Fitting a minibinder to a Bastillevirus membrane-bound protein

The surface in question combines a helical stretch near the target's C-terminus with neighbouring strands and loops, and mixes aromatic, aliphatic and polar side chains. The target is a membrane-bound protein from Bastillevirus, or possibly one domain of it.

Target sequence: MEIMQFNNDNKDRVYNWVRCTTTPIHIDGEPALKILTPTGIQTARIGDYITKHFEGAYSVIHADAFILLQEKYEQYIKEW

The 94-residue starting binder: HNKEELKEIFKKLKKVFEKHFPYWSEYFFDLLEAFLEELFEQFFSGDGDTLWIVFIIFLNYVEQLKPNSDPEFEEELERELKELFRFLRELVNA

All structures here are computed, and every verdict on binding comes from a prediction about the interface, not a measurement. Each mutant is compared with the parent, the best design so far, and substitutions always refer to the binder. The starting design has no reliably predicted position on the target.

1. What happens when W52T and F55V in helix 3 join K82I and F85T in helix 4? The modelled interface deteriorates, and the starting design remains the parent. Three aromatic side chains give way to small branched ones, which may remove useful packing surface. Neither design docks convincingly, however, so there are no contacts to test that idea.

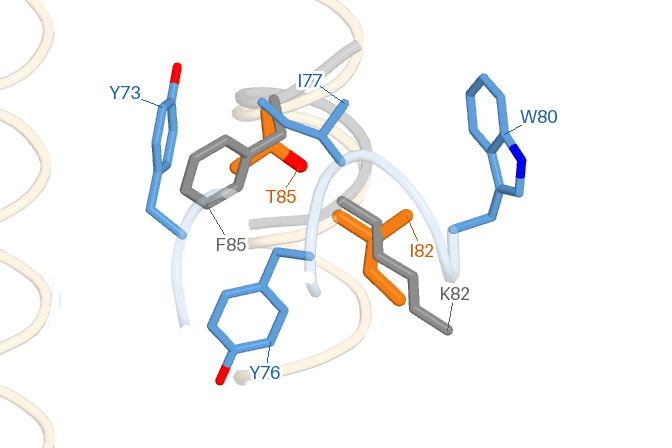
F85T and K82I near target Tyr73, Tyr76, Ile77 and Trp80, with the old binder laid onto the new pose; old side chains are gray, new ones orange and target residues blue. Dashes in these pictures mark polar contacts in a single prediction; a bond that most other predictions lack is treated as absent in the text.

2. How does the binder fare with Y27E in helix 2 and I53L, F55M and I57S in helix 3? The modelled interface improves greatly, making this mutant the parent. A defined pose appears: binder Leu53 lies against target Ile3 and Phe66, Met55 against target Tyr73, and Ser57 against target Met1, while binder Glu27 grazes target Pro38. Leucine and methionine suit these nonpolar partners, and the small serine may let helix 3 approach closely, but no substitution can be credited alone.

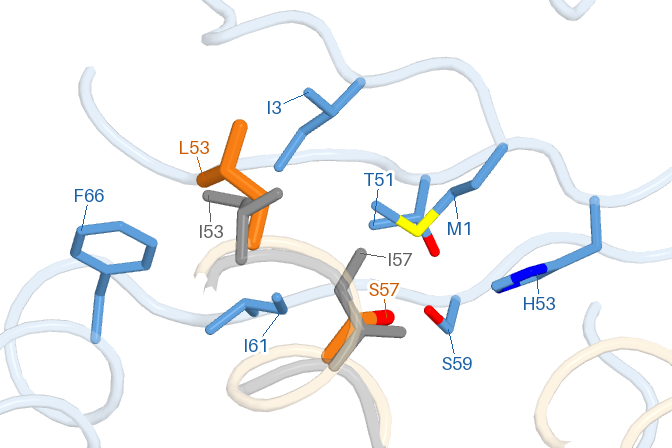
I57S and I53L with target Met1, Ile3, Thr51, His53, Ser59, Ile61 and Phe66.

3. Does the charge reversal D30R in helix 2 matter? Predicted affinity is essentially unchanged, so the parent stays. Aspartate and arginine both rest on target Phe54, which suggests that this contact depends little on charge.

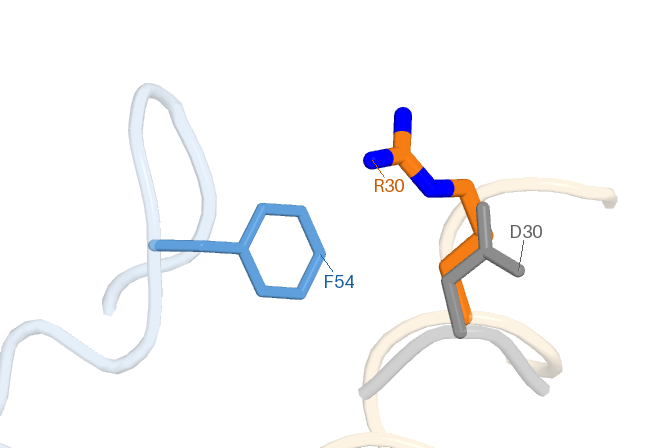
D30R beside target Phe54.

4. What does W52M do on its own in helix 3? It is expected to enhance affinity, and is carried forward. The tryptophan touches target Phe66, Gln70 and Tyr73, whereas methionine keeps only the last two. Binder Ile56 also loses target Tyr73, while binder Phe28 gains target Pro38. A slim, flexible chain may settle against the target helix more easily than a rigid double ring, even while touching less of it.

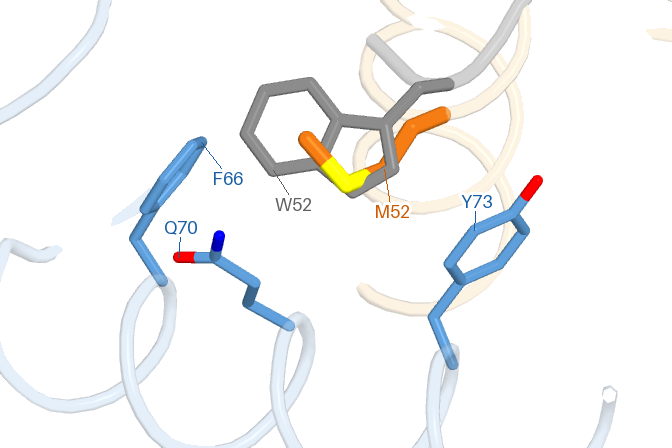
W52M with target Phe66, Gln70 and Tyr73.

5. What follows from pairing A34S in helix 2 with K82M in helix 4? The modelled interface deteriorates, and the pair is dropped. Serine retains alanine's contact with target Phe54, but methionine gives up lysine's packing on target Trp80. Binder Arg89 gains target Ile77, yet binder Phe28, Glu78 and Phe85 lose target Pro38, Trp80 and Ile77, respectively. A looser hold around the tryptophan is a plausible cause, though the serine may contribute.

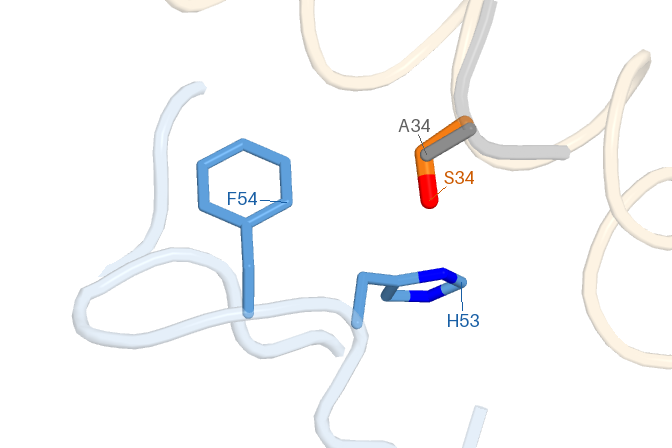
A34S near target His53 and Phe54.

6. How do V54L and I56V in helix 3 combine with K82R and F85Y in helix 4? Together they are expected to reduce affinity, so none is kept. Binder Leu54 meets target Met1 more fully than valine does, and binder Val56 preserves isoleucine's contacts with target Phe66, Leu69 and Gln70. However, binder Arg82 lets go of target Trp80, and binder Tyr85 keeps target Tyr73 and Tyr76 but loses Ile77 and Trp80. Its added hydroxyl may fit poorly there, and a new hydrogen bond from binder Arg89 to the target Tyr76 backbone does not appear to compensate.

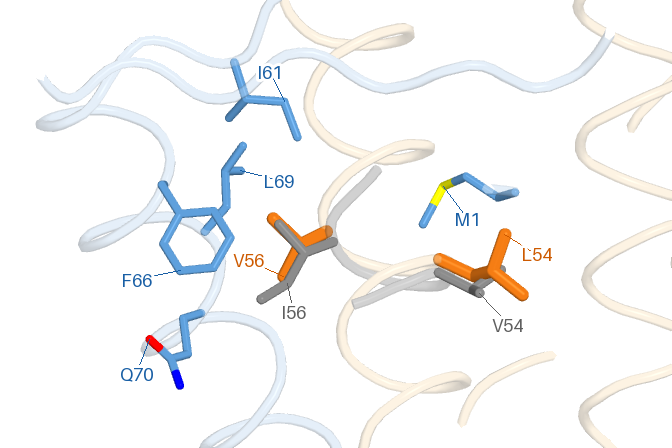
I56V and V54L with target Met1, Ile61, Phe66, Leu69 and Gln70.

7. What is the effect of L31I in helix 2 with L51I, N60T and Q64E in helix 3? The modelled interface deteriorates sharply, and the parent stands. Binder Ile31 adds target Phe54 to leucine's contacts with Pro38 and His53, while position 51 still only brushes target Tyr73. Binder Thr60 keeps target Ile61 but loses Leu69 and asparagine's hydrogen bond to the Val60 backbone. Binder Glu64 forfeits glutamine's bonds to target Thr39 and Gln42. The missing amides probably matter most, since each can both donate and accept hydrogen bonds.

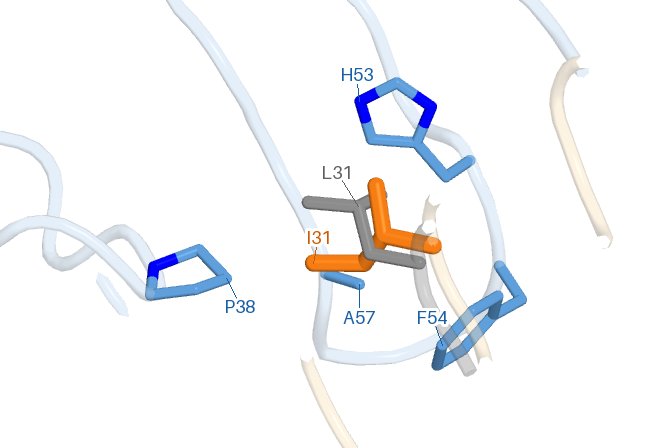
L31I with target Pro38, His53, Phe54 and Ala57.

8. What about L51W, I56V and N60R in helix 3, plus E78Q in helix 4? A large drop in affinity is predicted, and the set is discarded. With no dependable pose, the parent's contacts cannot be traced, including binder Ile56 on target Phe66 and binder Glu78 on target Trp80. A long, charged arginine may not fit where binder Asn60 bonds to the target backbone, but any of the four could be responsible.

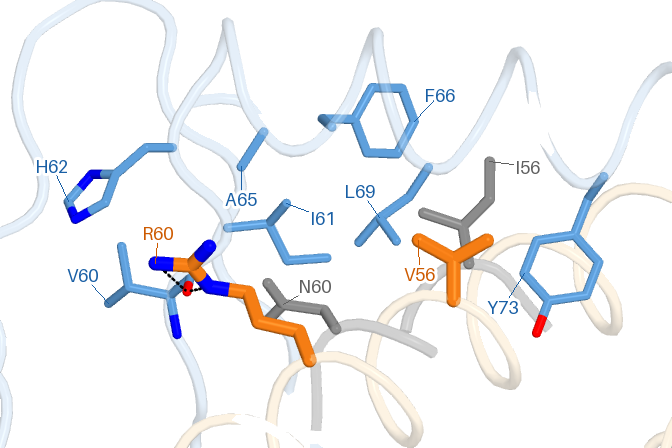
N60R and I56V near target Val60, Ile61, His62, Ala65, Phe66, Leu69 and Tyr73.

9. Can R89K stand in for arginine in helix 4? The modelled interface deteriorates, so arginine stays. Both side chains pack on target Trp80 and hydrogen-bond to its backbone. Elsewhere, binder Lys66 approaches the like-charged target Lys72, and binder Met52 loses target Gln70. Arginine's flat guanidinium group may lie better against an aromatic ring, but the local contacts do not explain the difference.

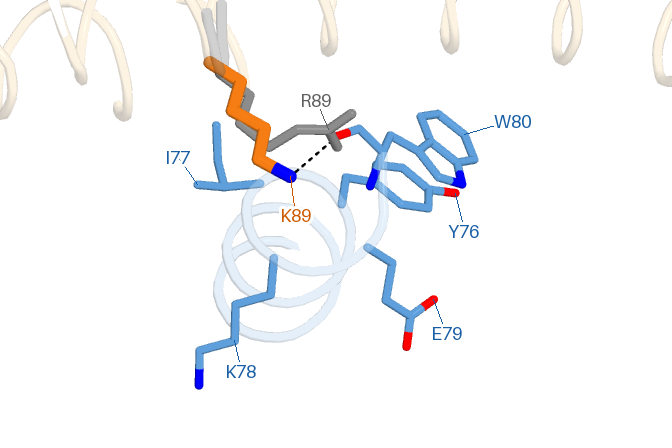
R89K beside target Tyr76 through Trp80.

10. And if F85L accompanies R89K in helix 4? This is expected to reduce affinity, and the parent is retained. Binder Phe85 spans target Tyr73, Tyr76, Ile77 and Trp80, whereas leucine reaches only Tyr76. Binder Lys89 now leaves target Trp80 and merely skims target Lys78. Leucine seems too small to bridge this patch, although R89K is unfavourable even alone.

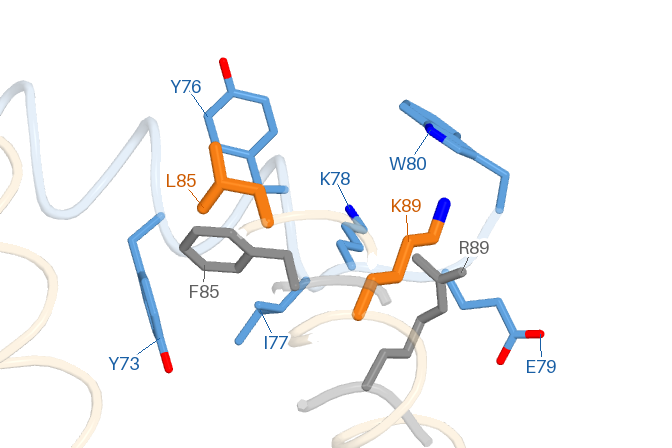
F85L and R89K with target Tyr73 and Tyr76 through Trp80.

11. Where does Q64N in helix 3 lead when joined by E78R, F85V and R89A in helix 4? Predicted affinity falls steeply, and all four are set aside. Binder Asn64 makes no lasting contact, probably being too short to reach target Thr39 and Gln42. Binder Arg78 and Lys82 lose target Trp80, and binder Val85 holds only target Tyr76 and Trp80. Binder Ala89 still touches the tryptophan but has no side-chain donor for its backbone. Polar anchoring and packing thus seem to weaken together.

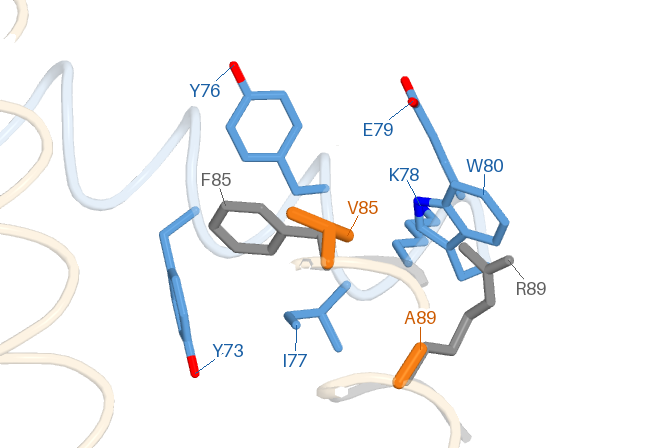
F85V and R89A with target Tyr73 and Tyr76 through Trp80.

12. How does the design respond to E38L in helix 2 and R89Y in helix 4? The modelled interface deteriorates severely, leaving no trustworthy pose, and the parent stays. In the parent, binder Glu38 bonds to the backbone of target Met1, and binder Arg89 to that of target Trp80. Leucine's side chain cannot form such a bond and tyrosine has a different geometry, so both ends of the site may lose an anchor.

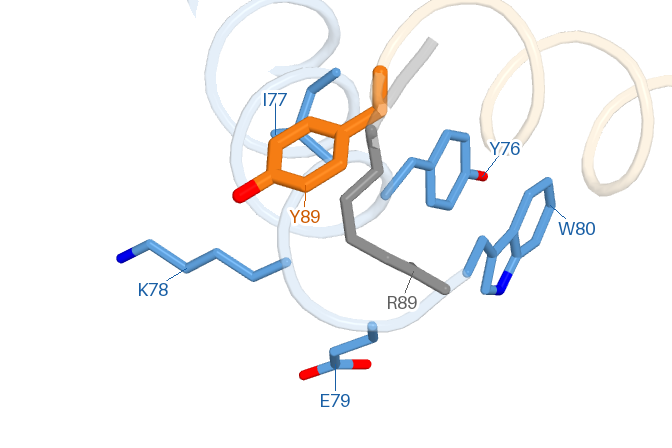
R89Y near target Tyr76 through Trp80, with the mutant laid onto the parent's pose.

13. What comes of W24Y in a loop and Y61F in helix 3? The modelled interface improves, and this mutant becomes the parent. Position 24 has no persistent target contact either way, but binder Phe61 packs on target Thr39, which the tyrosine does not. Binder Phe28 loses target Pro38, Met52 loses target Gln70, and Gln64 loses its bond to target Thr39. Removing the hydroxyl may let the ring settle against threonine's methyl group, though W24Y could act indirectly.

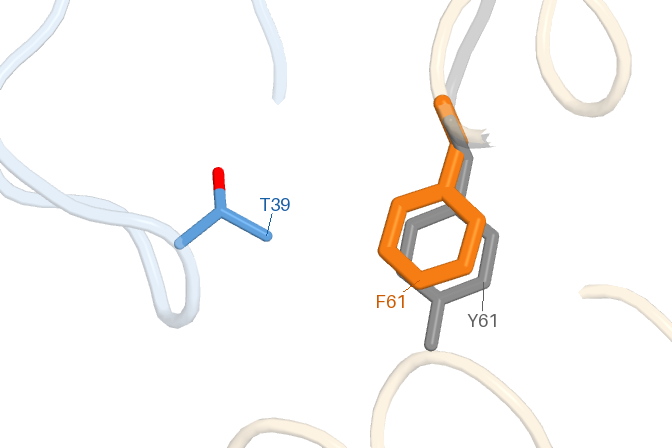
Y61F beside target Thr39.

14. What does F28I change in helix 2? It is expected to reduce affinity, so phenylalanine stays. The ring rests on target Thr39, whereas isoleucine touches target Pro38. Hydrogen bonds return between binder Glu38 and the target Met1 backbone, and between binder Gln64 and target Thr39. Broad aromatic packing on this loop appears to be worth more than those bonds.

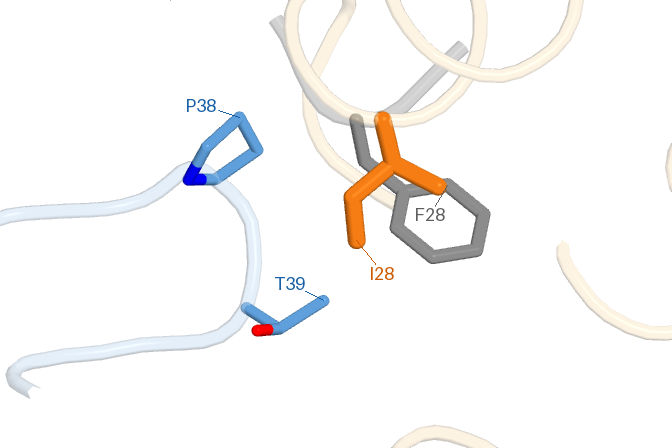
F28I with target Pro38 and Thr39.

15. How does D30R behave in the current parent? The modelled interface holds about level, and aspartate is retained. Either side chain again lies on target Phe54, whose uncharged ring offers no salt bridge to either.

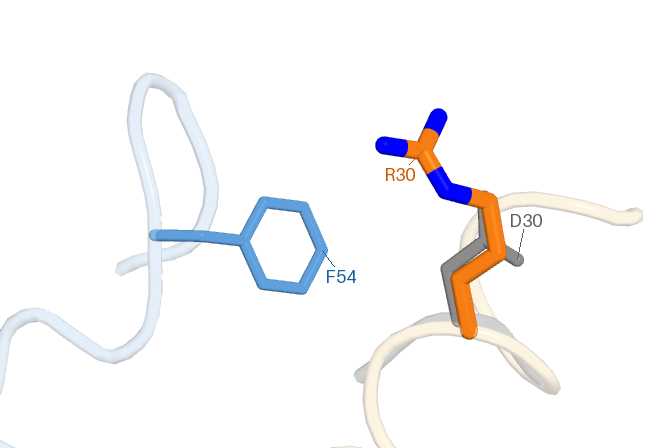
D30R next to target Phe54.

16. What results from M52I, L59I and E63R in helix 3, with F85L in helix 4? Affinity is expected to drop greatly, and the parent stands. No credible pose remains, so explanations rest on the parent. There, binder Met52 packs on target Tyr73, binder Leu59 grazes target Leu69 and Tyr76, and binder Glu63 forms a salt bridge with target Lys72. Arginine would turn that attraction into repulsion, and F85L removes a widely packed ring, but their shares cannot be separated.

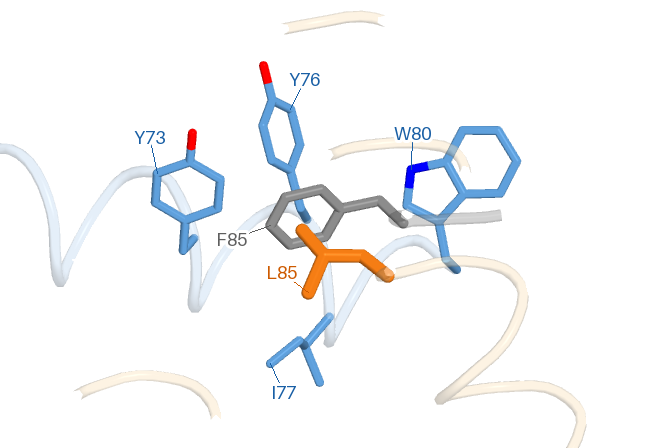
F85L near target Tyr73, Tyr76, Ile77 and Trp80.

The best design overall is mutant 13, which carries W24Y, Y27E, W52M, I53L, F55M, I57S and Y61F. Its interface is confidently predicted and far better than the starting one.

Its sequence: HNKEELKEIFKKLKKVFEKHFPYYSEEFFDLLEAFLEELFEQFFSGDGDTLMLVMISFLNFVEQLKPNSDPEFEEELERELKELFRFLRELVNA

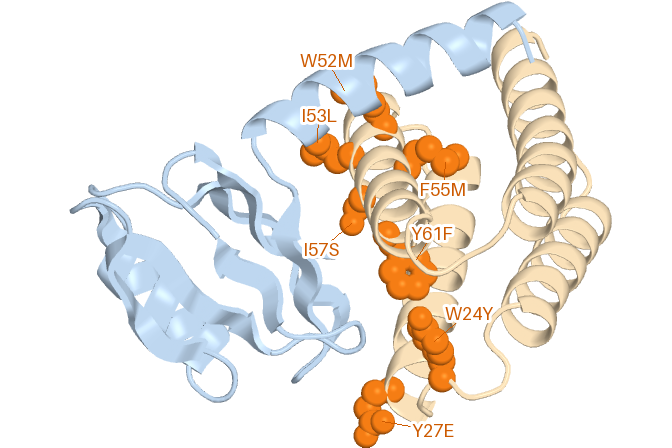
The final complex, with the target pale blue, the binder pale orange and side chains that differ from the start as orange spheres.

The predictions favor nonpolar coverage of the target's helical face. Binder Leu53 and Ile56 meet target Phe66, flexible methionines at 52 and 55 meet target Tyr73, and Phe85 spans target Tyr73, Tyr76, Ile77 and Trp80. Binder Glu78, Lys82 and Arg89 lay their long chains around that tryptophan, with arginine also bonding to the backbone. Phenylalanines at binder positions 28 and 61 cover target Thr39.

The favored polar anchors are amides at binder positions 60 and 64, facing the target Val60 backbone and Gln42, and glutamates at 38 and 63, facing target His53 and Lys72. Binder position 30 tolerates either charge. Single substitutions argue against tryptophan at 52, isoleucine at 28 and lysine at 89. Less directly, the combined mutants argue against replacing Phe85 or Lys82, disturbing the polar anchors, or adding positive charge opposite target Lys72.